How does a small helical protein hold on to a surface that mixes charged side chains, exposed loop backbone and hydrophobic patches? That is the problem at this site on bacterial ketosteroid isomerase, where any polar group a binder covers gives up water and needs a partner in return. Every structure here is a model, and each gain or loss is computed rather than measured.

The target sequence: MTYETKDTRDTVAELLKRIAEGDHDGAAGLFAEHIDWRLSWPEEGRPEAPWIRPRSSRADVAEHFRALEAHHVPELNGTSVDRILVDGTDAVVLGEIAQTPRAGTAYRSPFALHLTVEDGLITRYHIYEDSLTVAGALAAANP

The starting binder, a minibinder of 66 residues: SERERLLAELREGREKIAPAVKRYYGLSEDDDSPEFQARVDARGAQFLRLFGVSSEEAAELVRAVR

Here is the predicted structure of the unmutated complex.
């Protein structure tokens, strides 16, 4: 394992830890000021998922995790990580999102999260998930 | 051991989890109700599951750390 690979893995592990702790500002602190951010949804987002919108700044990251938590029931969060694959400055987190919206149907989606870490800061956050399933679960709360 | 490592991680994580629960529900700083503790335990279990611990083992470790 190279020094660069170890730095990437450590940064990703710390991000996951801070998210799990509910430390949204601390999680955002692991990001660069400008981020290549993508959530595998239409760029304009959807009204039933207000945390889904274009983002590119460190402040946006804190807002994203805060909004995500605010719209879900934290005690019913069953999200899990299966693997973290690292190649130099790139990492892919593989797992399953499992969440219960405050006003919706519980949903599960496999996910892959592509992160790039440059000089100890995250510069890319691309999550790939089953947005069709998630949108359907959220729409069921607002028929 | 792996168990001891997980318990140490959980103890450390609870220091942030407990205030996060209080912020989420608007609880007083000295809240120590059974409801508060159950919410901390649920987040602690999720904390462990995020690192690959099974639901059954996570529940057991949450009890052990008290």
């Amino acid at each position: 394992m190279t020094y660069e690979t170890k730095d990437t893995r450590d940064t990703v592990a710390e991000l996951l830890k801070r998210i799990a702790e509910g430390d949204h500002d601390g999680a955002a602190g692991l990001f660069a000021e400008h981020i290549d951010w993508r959530l595998s949804w239409p760029e304009e987002g959807r009204p039933e998922a207000p945390w889904i919108r274009p983002r590119s700044s460190r402040a946006d990251v804190a807002e994203h995790f805060r909004a995500l938590e605010a719209h879900h029931v934290p005690e019913l969060n069953g999200t899990s990580v299966d693997r973290i694959l690292v190649d130099g400055t790139d990492a892919v987190v593989l797992g399953e999102i499992a969440q219960t919206p405050r006003a919706g149907t519980a949903y599960r989606s496999p996910f892959a999260l592509h992160l790039t870490v440059e000089d100890g800061l995250i510069t890319r956050y691309h999550i790939y998930e089953d947005s069709l399933t998630v949108a359907g679960a959220l729409a069921a709360a607002n028929p | 051991s792996e168990r001891e490592r997980l318990l140490a991680e959980l103890r450390e994580g609870r220091e942030k989890i407990a205030p996060a629960v209080k912020r989420y529900y608007g609880l007083s700083e000295d809240d120590d109700s059974p409801e508060f503790q159950a919410r901390v335990d649920a987040r602690g279990a999720q904390f462990l599951r995020l690192f690959g611990v099974s639901s059954e083992e996570a529940a057991e470790l949450v009890r052990a750390v008290r």

Each step makes a swap in the parent, the best design up to that point.

What does Q46N do? Q46, in the binder's second helix, rests against target N77 and hydrogen-bonds to the backbone of target T79. The variant scores above the starting design and becomes the parent. N46 touches target A20 and bonds to the backbone of target P74, while elsewhere the binder loses the K16 salt bridge to target E21 and the F51 contact with target K17. The shorter amide probably suits the distance to this loop.

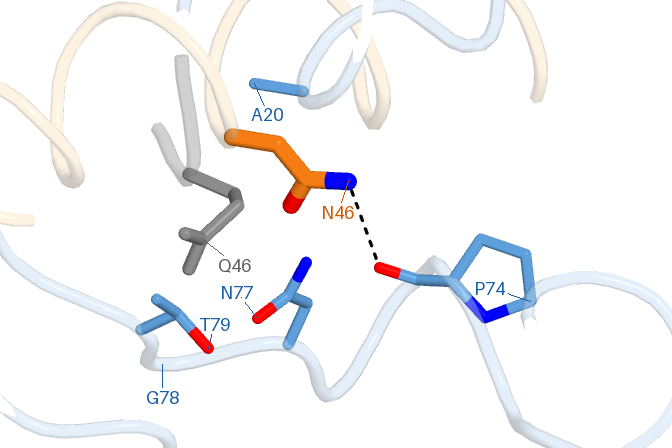
Q46N near target A20, P74, N77 and T79, with the old side chain gray, the new one orange and target residues blue. Dashes in these pictures mark polar contacts in a single prediction; the text follows the consensus of the predictions, so the two can differ.

How does F51M fare? In the parent, the ring of F51 on the second helix lies against target L16. This design scores far below the parent, and the model finds no reliable placement for it. Methionine is also hydrophobic, so the loss suggests that a broad, rigid ring matters here.

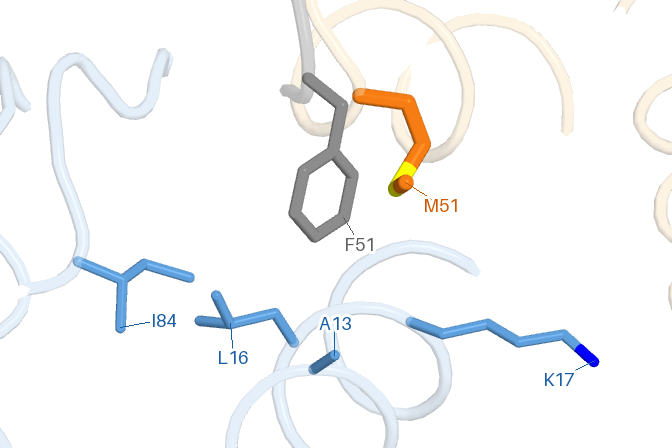
F51M beside target A13, L16, K17 and I84.

What follows from A42D, where a methyl group on the second helix sits against target E75? The result is far below the parent, with no dependable binding arrangement. Aspartate would put a negative charge beside a glutamate, and repulsion is a likely cause.

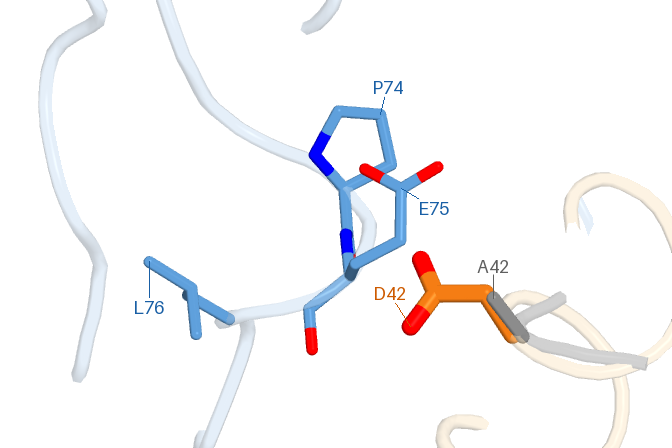
A42D overlaid on the parent's pose, near target P74, E75 and L76.

What about N46R, which replaces the asparagine touching target A20 and bonding to the backbone of target P74? It scores far below the parent. R46 bonds to the backbone of target A20 and leans on target N77, but the P74 bond is gone, as is the bond from binder R49 to the target's N77 backbone. The long side chain seems to make its own contacts at the cost of a close fit to the loop.

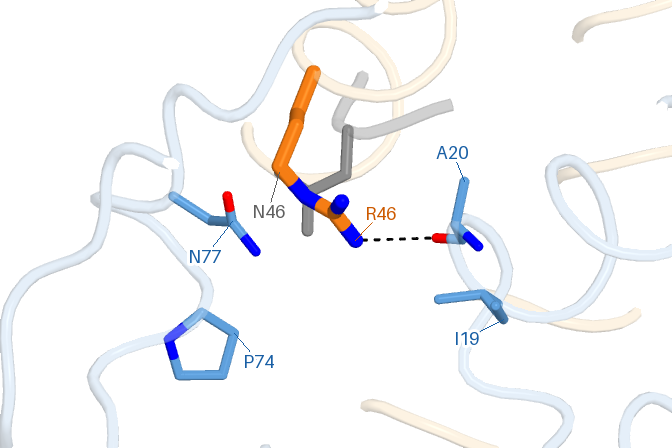
N46R among target I19, A20, P74 and N77.

How does E9D compare? E9, in the binder's first helix, lies against target K17, forming a salt bridge and a backbone hydrogen bond with it, and is also near the like charge of target E14. The variant falls far below the parent and cannot be placed with confidence. The charge is unchanged, so shorter reach or aspartate's weaker preference for helices may be responsible.

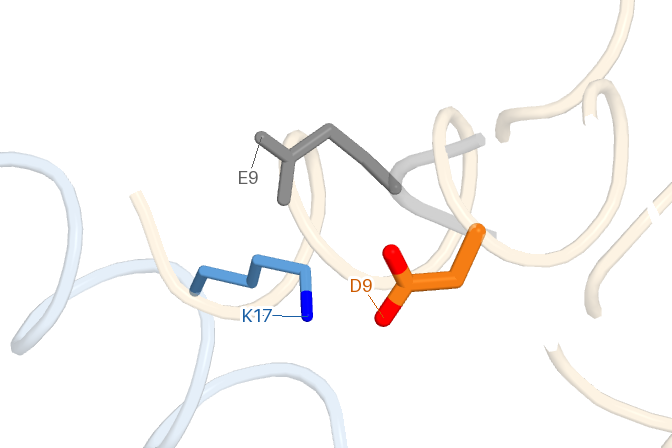
E9D overlaid on the parent's pose, beside target K17.

What happens with A42G, which removes the methyl group touching target E75? The design scores far below the parent, and its position on the target is uncertain. Glycine adds no charge, so repulsion cannot explain both losses at this position. Alanine probably supplies a snug contact and helix stability, which neither replacement offers as well.

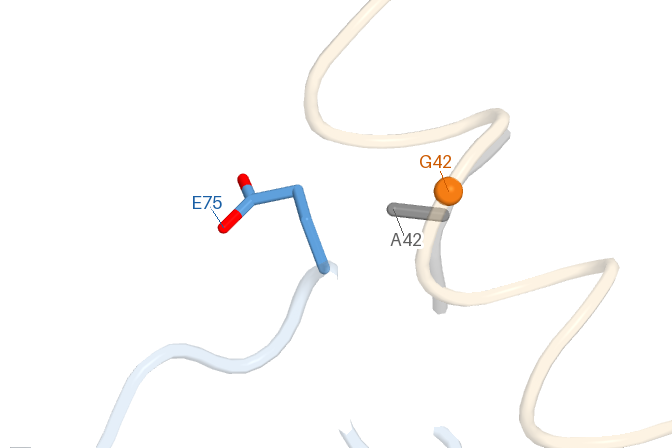
A42G overlaid on the parent's pose, next to target E75.

Where does R49D land? R49, on the second helix, hydrogen-bonds to the backbone of target N77. Its replacement scores far below the parent, without a convincing model of the complex. Arginine can reach out and donate a hydrogen bond to a backbone carbonyl, whereas aspartate is short, cannot donate, and may be unwelcome near an acidic loop.

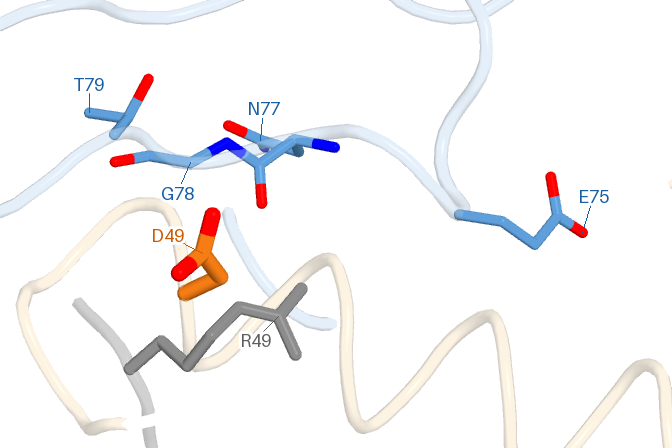
R49D overlaid on the parent's pose, near target E75, N77, G78 and T79.

What is the effect of L50A? Binder L50 nestles among target L16, T79, S80 and V81, and its backbone hydrogen-bonds to that of V81. The swap scores far below the parent. A50 keeps the backbone bond but loses the side-chain packing, and binder R49 lets go of target N77. The backbone bond alone is apparently not enough without leucine's bulk.

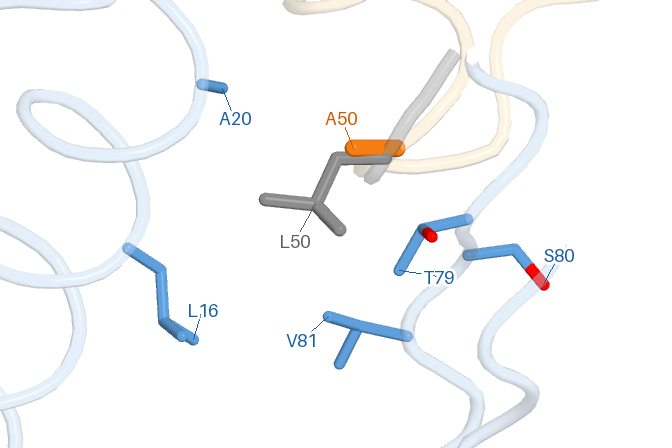
L50A among target L16, A20, T79, S80 and V81.

How does R43Q turn out? R43, on the second helix, touches target E21 and forms a salt bridge with target E69. The variant comes in far below the parent, and no trustworthy pose emerges. Glutamine can form hydrogen bonds, but it is shorter and lacks the positive charge that probably suits these glutamates.

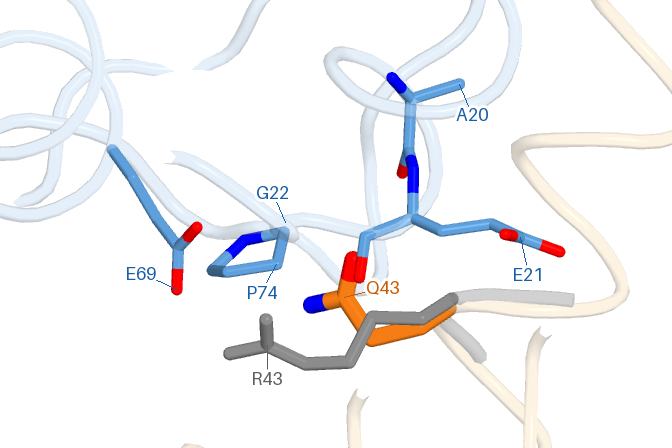
R43Q overlaid on the parent's pose, near target E21, E69 and P74.

What comes of L50D, at the leucine lodged among target L16, T79, S80 and V81? It scores far below the parent, and the model cannot settle where it binds. Like alanine, aspartate lacks leucine's hydrophobic bulk, and it would probably pay a further price for burying a charge.

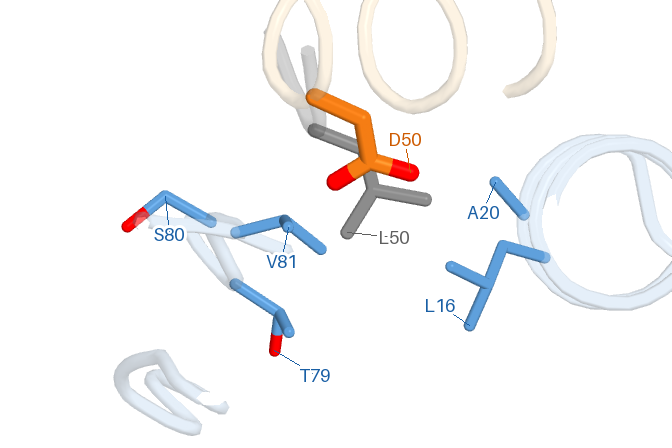
L50D overlaid on the parent's pose, near target L16, T79, S80 and V81.

How does R43Y do, with an aromatic ring replacing the arginine that touches target E21 and pairs with target E69? The score is far below the parent's, and the docking is unreliable. Tyrosine has size and a hydroxyl donor, but these apparently do not substitute for a salt bridge.

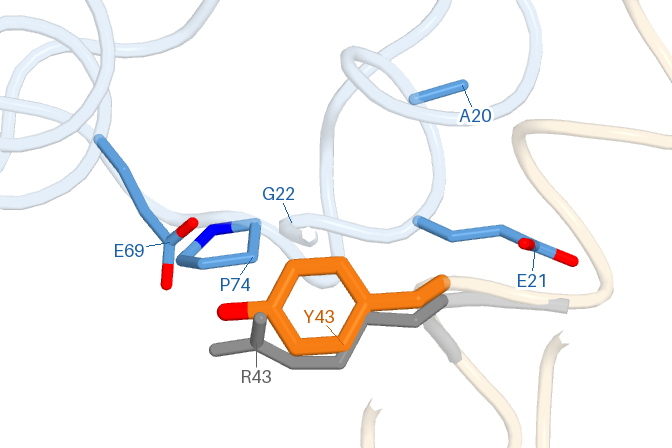
R43Y overlaid on the parent's pose, near target E21, E69 and P74.

And R43H, at the same arginine between target E21 and E69? This scores far below the parent too, with no well-defined pose. Histidine is short and mostly neutral near physiological pH. Together, the swaps here suggest a need for a long side chain with a dependable positive charge.

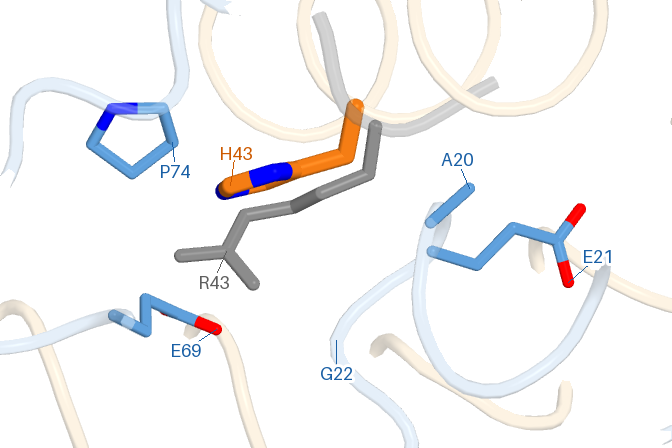
R43H overlaid on the parent's pose, near target E21, E69 and P74.

What does F47E bring? The ring of F47, on the second helix, lies against target K17 and E21. The design ends up far below the parent and has no secure placement. Glutamate could in principle pair with the lysine, but it would also approach E21 and give up a broad nonpolar face that likely covers the carbon stems of both.

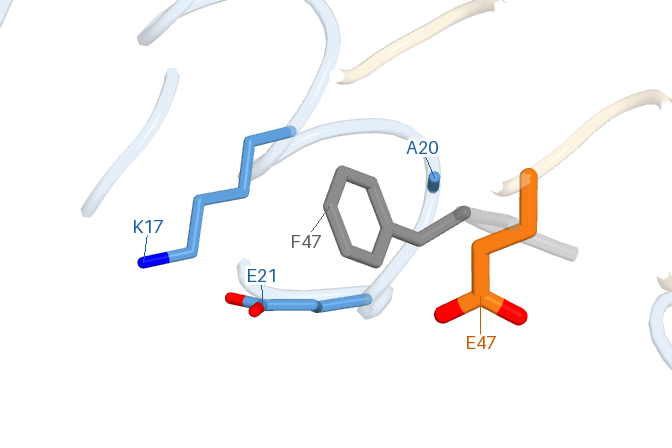
F47E beside target K17, A20 and E21.

What happens with I17H, where an isoleucine on the first helix contacts target E21 and D23? The variant scores far below the parent, leaving the binding geometry in doubt. Acidic neighbors might seem to invite histidine, but the isoleucine probably contributes a nonpolar fit that a flat, polar ring cannot reproduce.

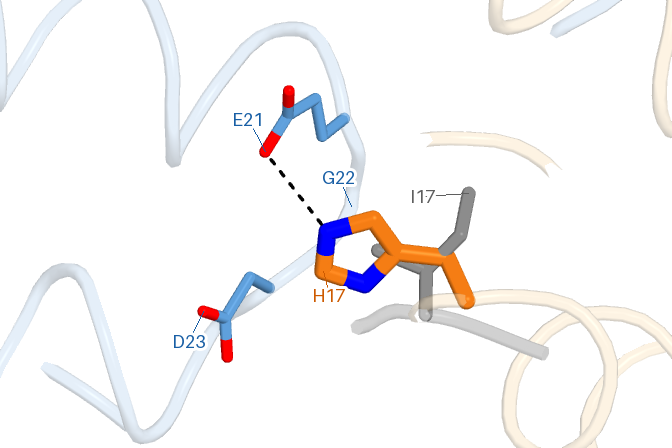
I17H beside target E21, G22 and D23.

How does A20S fare? The binder's A20, in the first helix, has no consistent contact with the target. The swap scores above the parent and is carried forward alongside Q46N. S20 only grazes target G22. A hydroxyl may suit the exposed backbone there, but so faint a contact does not really explain the gain.

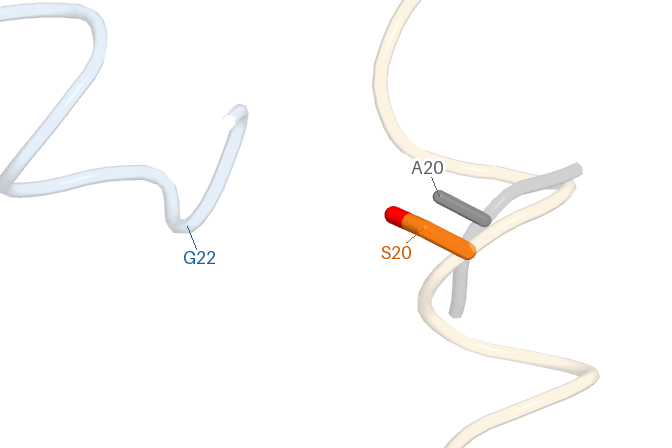
Binder A20S next to target G22.

What does N46Q do in this parent, where N46 touches target A20 and N77 and bonds to the backbone of target P74? It scores far below the parent. Q46 returns to its original contacts, lying against target N77 and bonding to the backbone of target T79. Binder E12 also moves away from the like charge of target E14, without rescuing the design. With both glutamine and arginine behind asparagine, short reach appears to matter.

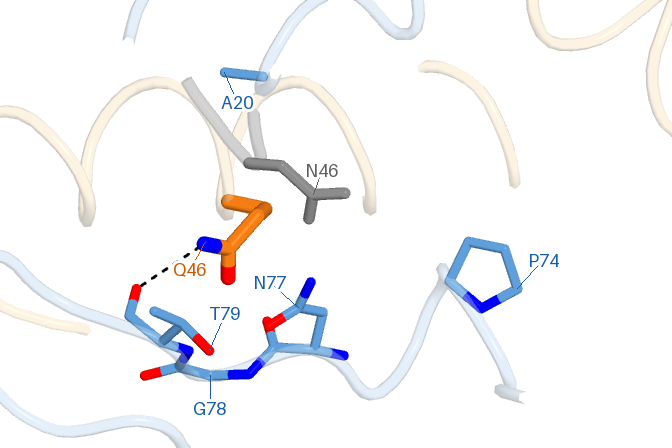
N46Q among target A20, P74, N77 and T79.

What does E9D give now that S20 is present? Binder E9 still has its salt bridge, packing and backbone bond with target K17, and remains near target E14. Once more the variant scores far below the parent and cannot be docked reliably. Whether the cause is reach or helix stability, the serine does not compensate.

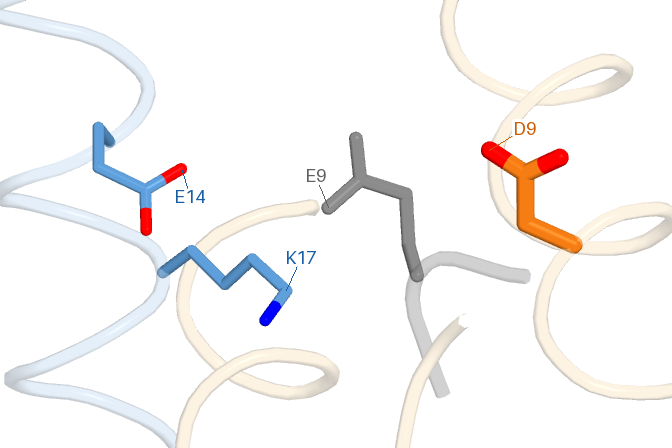
E9D overlaid on the parent's pose, near target E14 and K17.

What results from G13S, at a glycine in the first helix that only brushes target K17 and E21? The design scores above the parent, and the swap is kept. S13 rests against target E21 and hydrogen-bonds to it. Around it, binder K16 comes against E21, binder S20 bonds to the E21 backbone, and binder E12 forms a salt bridge with target K17. Binder E9 loses its packing and backbone bond with K17, along with its closeness to target E14. The small hydroxyl probably gives E21 a partner and helps seat the helix, which may also be steadier without glycine.

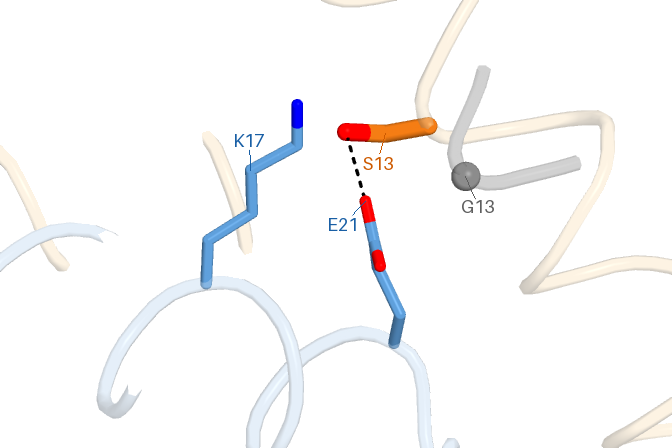
G13S beside target K17 and E21.

The best design overall carries G13S/A20S/Q46N. It scores far above the starting design, and its interface is predicted with confidence.

Its sequence: SERERLLAELRESREKIAPSVKRYYGLSEDDDSPEFQARVDARGANFLRLFGVSSEEAAELVRAVR

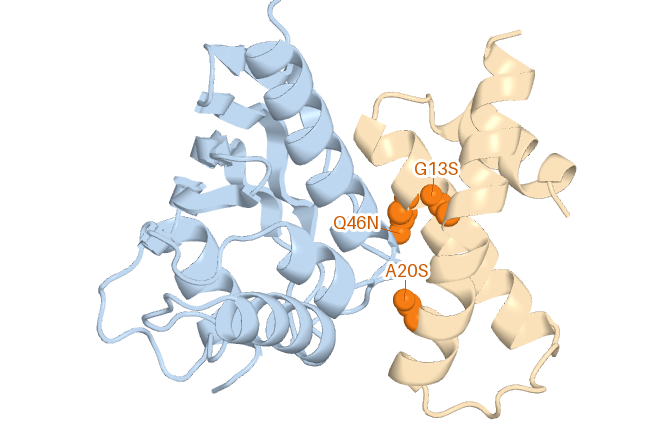
The final complex, with the target pale blue, the binder pale orange and the side chains that differ from the start as orange spheres.

What, then, does this target want from a binder? The predictions favor hydrophobic bulk on the second helix: leucine at 50 against target L16, T79, S80 and V81, and phenylalanines at 47 and 51 against target K17 and L16. Along the target's acidic loop they favor a short amide at binder position 46, which in the final model bonds to the backbone of target P74, E75 and N77. Beside it belong alanine at 42 and arginine at 43, the latter pairing with target E69 and E75. Arginine is also preferred to aspartate at 49, although its bond is absent from the final interface.

On the binder's first helix, the predictions favor serines at 13 and 20, bonding to target E21 and G22, with isoleucine at 17 and glutamate rather than aspartate at 9. Binder E12, K16, R23, Y24, Y25 and R39 also contact the target, but no swap tests them.

The changes to avoid, by these predictions, are acids at binder positions 42, 47, 49 and 50, glycine at 42, longer side chains at 46, loss of the positive charge at 43, and smaller or more flexible replacements for the hydrophobic residues at 50 and 51.